Student: Which surface of the target does the binder cover?

Tutor: Mostly β-strands of a YaeQ family protein from Herpetosiphon, with a short helical stretch and a loop. Two helices of the 70-residue minibinder lie across them.

Student: The target sequence is MALSATIYTINVDLANVDRNVYEQLELRVARQPSESAEYMLMRILAYCLEYTDGIAFTQGVAAGDEPAVWIRDLTGQVTGWFEVGAPDAERLHRGSKRAGRAAVYTHRDVTQVLGNFSGKSIYQAEQIPVYAFDRRFIENVANLIERRCDLGISVTEQQIYVEIAGQSLNSQIEEHRINN

The starting binder is MAITDEALQRVMKAAAREFRRGELSYSDFREFAELMRDYHKAKRNGDPIDLDDLADRYRSNPRLRELLQR

Modelled complex:
Amino acid sequence: MALSATIYTINVDLANVDRNVYEQLELRVARQPSESAEYMLMRILAYCLEYTDGIAFTQGVAAGDEPAVWIRDLTGQVTGWFEVGAPDAERLHRGSKRAGRAAVYTHRDVTQVLGNFSGKSIYQAEQIPVYAFDRRFIENVANLIERRCDLGISVTEQQIYVEIAGQSLNSQIEEHRINN
Amino acid sequence: MAITDEALQRVMKAAAREFRRGELSYSDFREFAELMRDYHKAKRNGDPIDLDDLADRYRSNPRLRELLQR
């Protein structure tokens, strides 16, 4: 008998000025028993920051060969592949090749994440952004997430602002590229 | 003077800059974002866009009115 995922219902009020995206979203997010709150938050942020029609959470690590978040077109073809954390290079290579567009969202040490890609074959590596988030910022926001909560997300000039549980937090999003 | 996509985007970008400088409250910035959401939703759904109502909401907020005049 396998342990079940915990379902979070998160109402997001999204204002991404940088991409001209303004949405009110109700997200149902399955958190696996082994999944940290920080990793779940990173999946939510990737979803929100890449929001467009066809975006979805996947089964992630449970499915083996799925990213954390993807975009599929109306035919079901994957057109966006978004990894969270510290994906291995082979995995990112296959995802980038399949979708034609990929990105990495991480709260891990970005120097180590980029170092793990060094000297590895990754399809169109130079076109894959690695978005790095301050670890303490992610920890602080993740500690406030509950199974049912409201989340305000605003992004302008690559600064992210989060409102949750009556608190306001903000941080810079760092954009890096893979040098192979 | 017609309200266009470009004018609304300019206003929102200006509001975001003012917010980052500490010259606009987060509450006012989020109000502007709400107007953009309503506008995008109406356009996406093919609903009639009440430009007079949008303009009135902008003009009734002193900070939005000031930004529209820049």

Tutor: All structures and binding effects here come from computation, not measurement. Each mutant alters the binder and is compared with the incumbent, the best design so far.

Student: What about Met12→Leu and Phe19→Ile, in helix 1?

Tutor: Met12 rests on target Val17 and Tyr22, and Phe19 on target Tyr161. Predicted binding is much weaker, with no reliable pose. Branched side chains may fit poorly, but either substitution could be responsible.

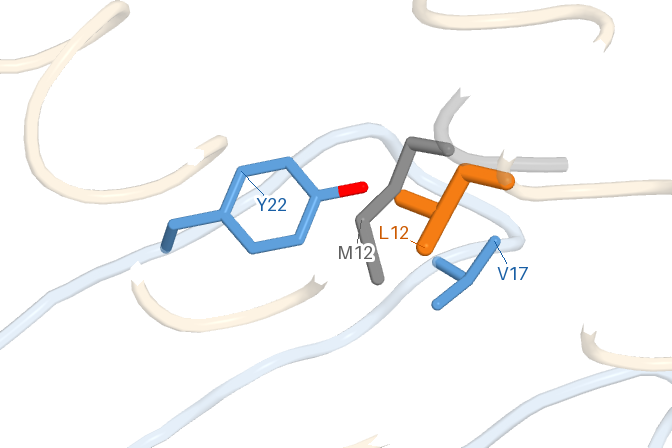
Met12→Leu near target Val17 and Tyr22, with the old side chain gray, the new orange and target residues blue. Only one of the repeated predictions is pictured each time, with dashes for its possible hydrogen bonds; the description keeps to bonds found in a majority of the models.

Student: And Arg17→Leu with Arg44→Gln?

Tutor: Arg17 grazes target Glu157, while Arg44, in helix 2, forms a salt bridge with target Glu23. Predicted binding weakens. Neither replacement holds a steady contact, suggesting that positive charge helps near these glutamates.

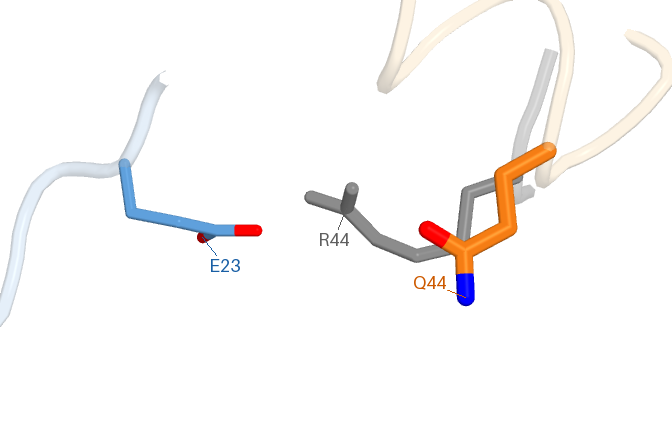
Arg44→Gln beside target Glu23.

Student: What happens with Gln9→Thr, Tyr26→His, Arg30→His and His40→Asn?

Tutor: Gln9 touches target Asn20, and Tyr26 target Glu163. Arg30 bonds to target Asp13, Ile153 and Ser154, and His40 to target Asn20 while leaning on Tyr22. The mutant is predicted to bind more weakly. His26 gains a hydrogen bond to Glu163, but Thr9 loses contact, His30 bonds only to Asp13, and Asn40 keeps only Asn20. Shorter reach may be the cost.

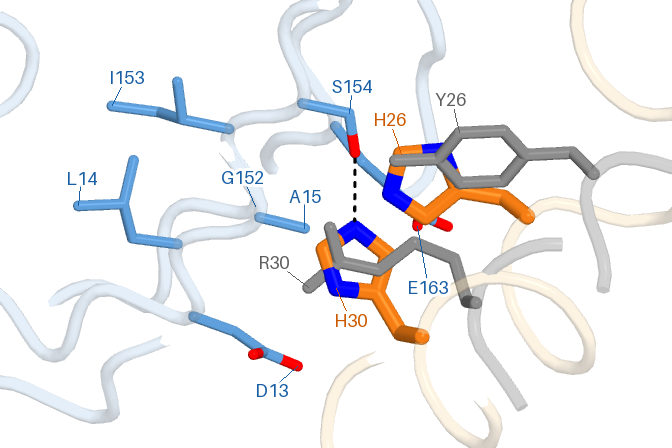
Arg30→His and Tyr26→His with target Asp13, Ile153, Ser154 and Glu163.

Student: How about Lys13→Trp and Ala16→Lys?

Tutor: Lys13 brushes target Val17, and Ala16 sits against target Val17 and Thr156. Predicted binding is far weaker, and no convincing pose emerges. A long lysine may not fit where alanine sits, though the bulky tryptophan could also interfere.

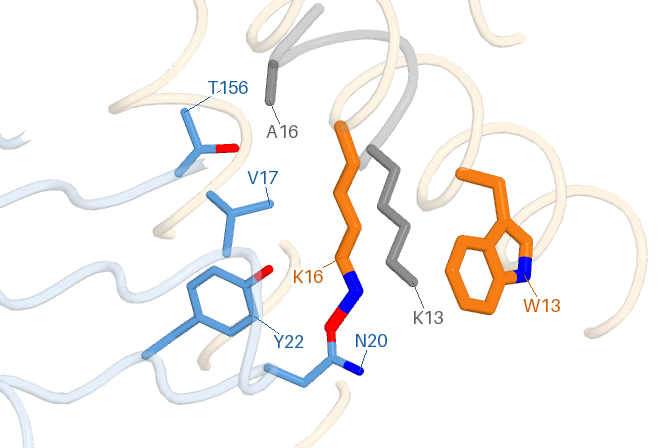
Ala16→Lys and Lys13→Trp near target Val17 and Thr156.

Student: And Arg20→Asn with Met36→Tyr?

Tutor: Arg20 lies on target Thr156 and pairs with Glu157; Met36, in helix 2, touches target Tyr22. Predicted binding weakens sharply, leaving no dependable pose. Perhaps asparagine is too short, or tyrosine too bulky.

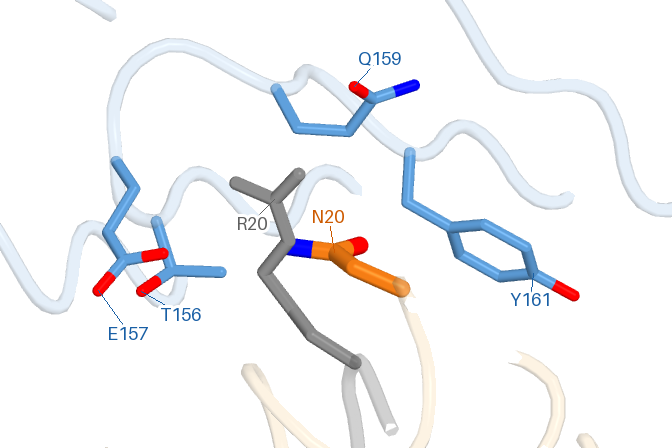
Arg20→Asn near target Thr156 and Glu157.

Student: What do Met12→Val and Arg20→Met do?

Tutor: They replace the methionine on target Val17 and Tyr22 and the arginine paired with target Glu157. Predicted binding is weaker. Val12 scarcely reaches Tyr22, and Met20 touches Thr156 and Glu157 without a salt bridge. Binder Ala33 also leaves Tyr22 and Arg30 loses hydrogen bonds, so the interface may loosen more widely.

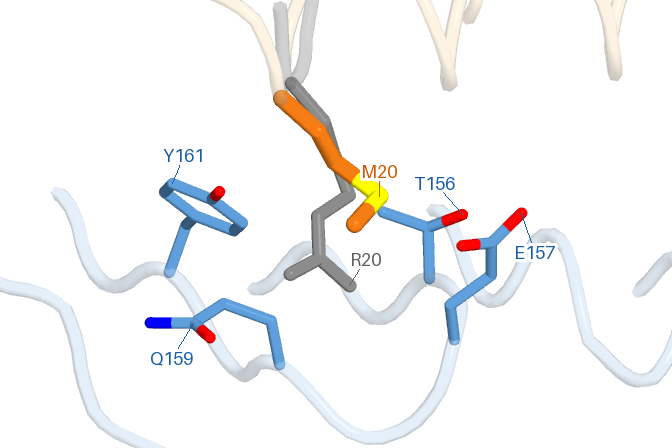
Arg20→Met near target Thr156 and Glu157.

Student: And Met12→Asp with Phe29→Leu?

Tutor: Both original residues touch target Val17, and Phe29, in helix 2, also meets target Ser154. The prediction is much weaker binding, without a trustworthy pose. Burying a charge and removing a ring could each be costly.

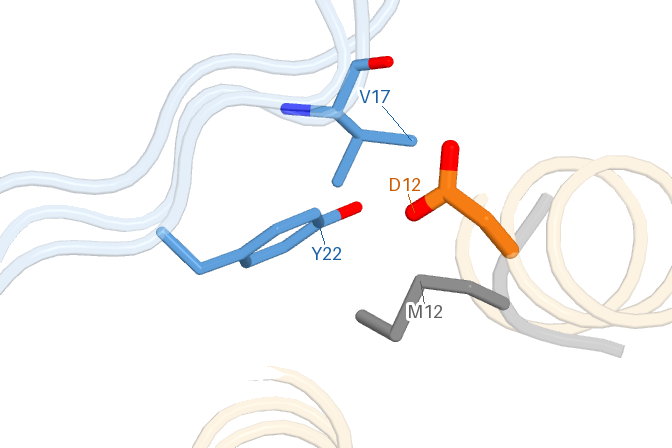
Met12→Asp near target Val17 and Tyr22, with the mutant overlaid on the earlier design's pose.

Student: What about Gln9→Leu and Phe29→Val?

Tutor: Gln9 meets target Asn20, and Phe29 covers target Val17 and Ser154. Predicted binding is far weaker, and the pose is uncertain. Valine may leave a gap where the ring sat, although Leu9 could contribute.

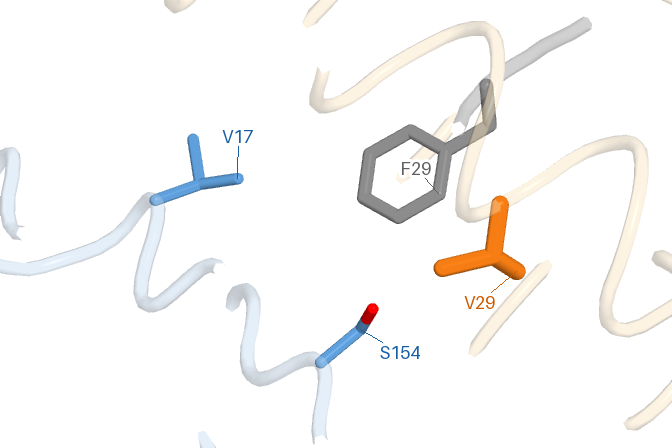
Phe29→Val beside target Val17 and Ser154.

Student: And His40→Gln with Pro48→Asn?

Tutor: His40 hydrogen-bonds to target Asn20 and touches Tyr22; Pro48, in a loop, has no steady target contact. Predicted binding is stronger, so this mutant becomes the incumbent. Gln40 bonds to both the side chain and backbone of Asn20, and binder Arg37 gains target Gln24. Glutamine's flexible amide plausibly explains the gain, though it isn't tested alone.

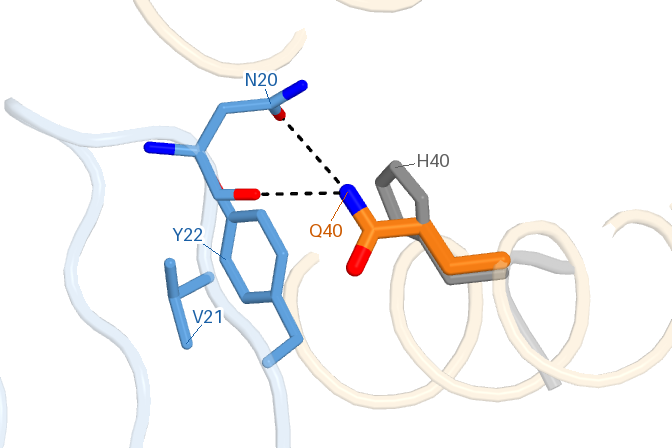
His40→Gln beside target Asn20, Val21 and Tyr22.

Student: How do Met12→Pro and Ala16→Ser fare?

Tutor: Both original residues touch target Val17, with Met12 also on Tyr22 and Ala16 on Thr156. Much weaker binding is predicted. Ser16 hydrogen-bonds to Thr156, but Pro12 makes only glancing contacts and binder Arg30 loses hydrogen bonds. Proline probably distorts helix 1.

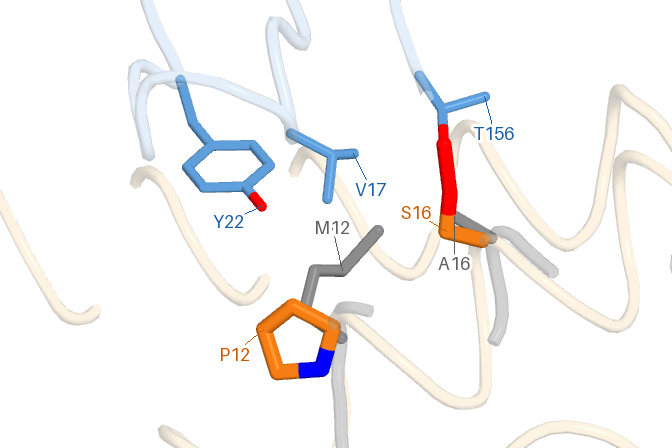
Ala16→Ser and Met12→Pro near target Val17, Tyr22 and Thr156.

Student: And Gln9→Arg with Arg20→Phe?

Tutor: Gln9 touches target Asn20, and Arg20 target Thr156 and Glu157. Predicted binding is essentially unchanged, and the incumbent stays. Arg9 keeps Asn20, while Phe20 spreads over target Thr156, Gln159, Ile160 and Tyr161. Binder Arg17 takes over the Glu157 salt bridge, but Arg30 loses hydrogen bonds, so gains and losses may cancel.

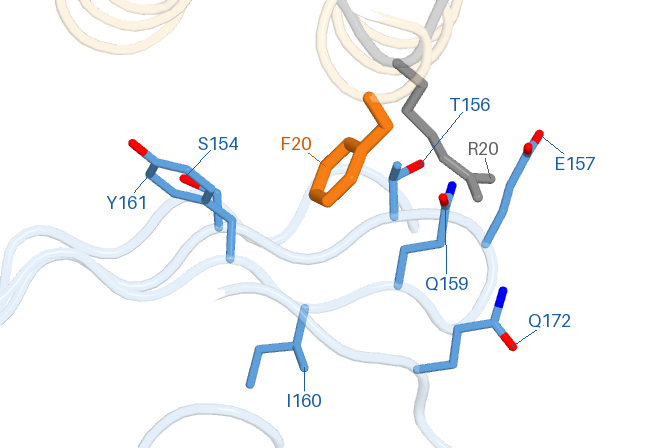
Arg20→Phe with target Thr156, Glu157, Gln159, Ile160 and Tyr161.

Student: What about Met12→Phe and Arg37→Ser?

Tutor: Met12 lies on target Val17 and Tyr22. Arg37, in helix 2, pairs with target Asp13 and stretches along Tyr22, Glu23 and Gln24. Predicted binding becomes far weaker, with no credible pose. Serine presumably cannot span that stretch, and phenylalanine may crowd its neighbors.

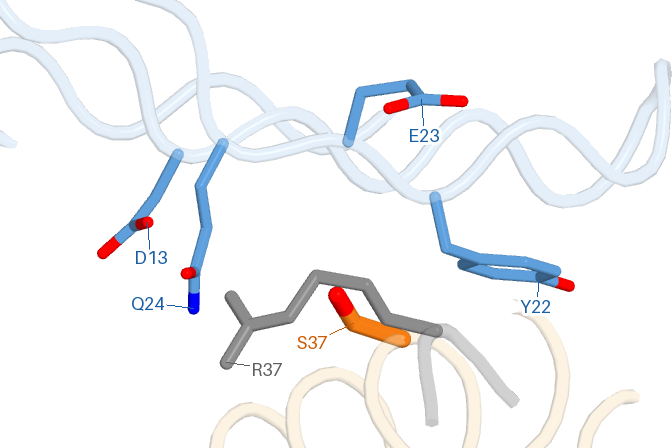
Arg37→Ser with target Asp13, Tyr22, Glu23 and Gln24.

Student: And Gln9→Glu with Lys13→Arg?

Tutor: Gln9 meets target Asn20, and Lys13 skims target Val17. Predicted binding stays about level, so neither substitution is kept. The contacts persist, suggesting that both positions accept other long polar residues.

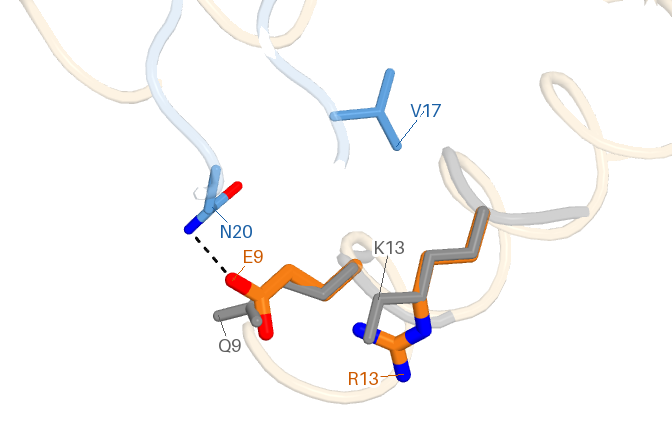
Gln9→Glu and Lys13→Arg near target Val17 and Asn20.

Student: What comes of Arg17→Trp, Tyr26→Met, Phe29→Leu and Met36→Phe?

Tutor: In order, the original residues graze target Glu157, touch Glu163, cover Val17 and Ser154, and rest on Tyr22. Predicted binding is much weaker. Met26 adds target Tyr161 and Phe36 adds target Asn20, but Leu29 loses contact and binder Gln40 loses its bonds to Asn20. Those losses probably outweigh the added packing.

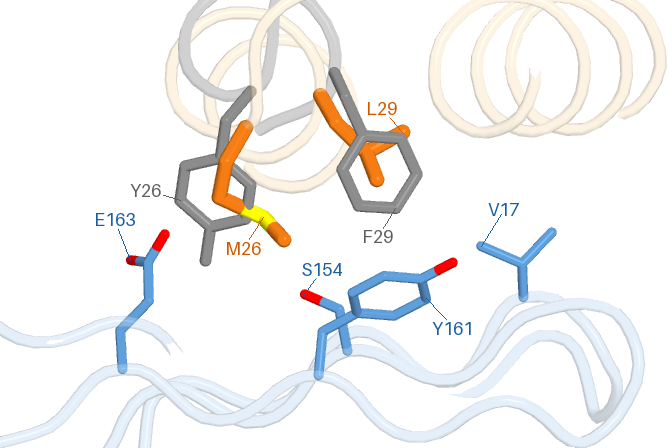
Tyr26→Met and Phe29→Leu with target Val17, Ser154, Tyr161 and Glu163.

Student: And Phe19→Leu with Arg20→Met?

Tutor: Phe19 leans on target Tyr161, and Arg20 on target Thr156 and Glu157. Predicted binding strengthens, and both substitutions enter the incumbent. Leu19 keeps Tyr161, while Met20 lies across target Gln159, Ile160 and Tyr161 and makes a backbone hydrogen bond with Asn170. Binder Arg17 pairs with Glu157, and Phe29 shifts from target Val17 to Ala15. Met20 also appeared with Val12, where predicted binding weakened, so its value likely depends on the surrounding residues.

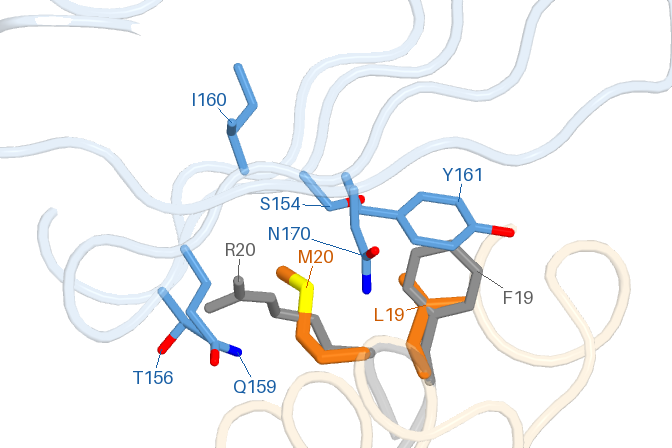
Arg20→Met and Phe19→Leu near target Gln159, Ile160, Tyr161 and Asn170, with the old binder overlaid on the new pose.

Student: What about Asp5→Glu, Gln9→Arg, Met12→Ala and Lys13→Gln?

Tutor: In this incumbent, Asp5 has no steady contact, Gln9 grazes target Asn20, and Met12 touches target Tyr22. Lys13 meets target Val17 and Glu157 and pairs with Asp18. Stronger binding is predicted, and all four carry forward. Glu5 stays clear, Arg9 rests on Asn20, Ala12 only brushes Val17 and Tyr22, and Gln13 hydrogen-bonds to target Thr156 and Glu157. Binder Ala16 regains Val17, and Met20 adds target Val155. Alanine may let the helix settle in this shifted pose, but no substitution is isolated.

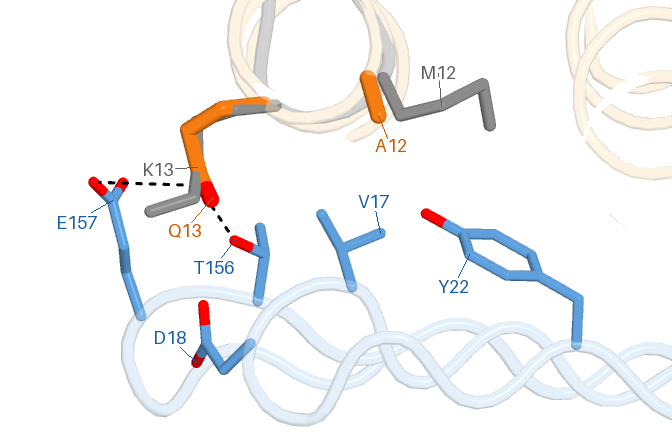
Lys13→Gln and Met12→Ala with target Val17, Asp18, Tyr22, Thr156 and Glu157.

Student: Which design is best overall?

Tutor: That last mutant, with a confidently modelled interface and far stronger predicted binding than the start: MAITEEALRRVAQAAARELMRGELSYSDFREFAELMRDYQKAKRNGDNIDLDDLADRYRSNPRLRELLQR

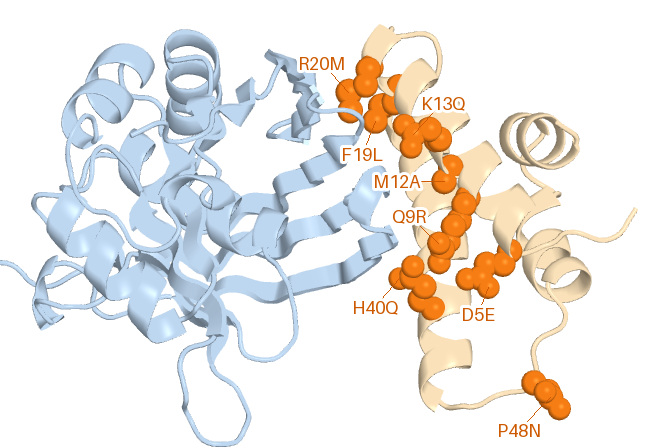
The final complex, with the target pale blue, the binder pale orange and side chains that differ from the start as orange spheres.

Student: So what does this target want?

Tutor: On helix 1, the predictions favor small Ala16 against target Val17 and Thr156, and hydrophobic Leu19 and Met20 by target Tyr161. They favor a long polar residue at 9 for target Asn20, with Gln13 and Arg17 engaging target Glu157.

On helix 2, they favor Tyr26 on target Tyr161 and Glu163, Phe29 on target Ala15 and Ser154, and Ala33, Met36 and long Arg37 around target Tyr22. Gln40 supplies an amide for target Asn20, and Arg44 a positive charge for target Glu23.

They argue against shrinking binder positions 29 or 37, enlarging 16 or 36, and putting proline, aspartate, or branched or aromatic residues at 12. Every mutant combines substitutions, so each of these preferences is an inference.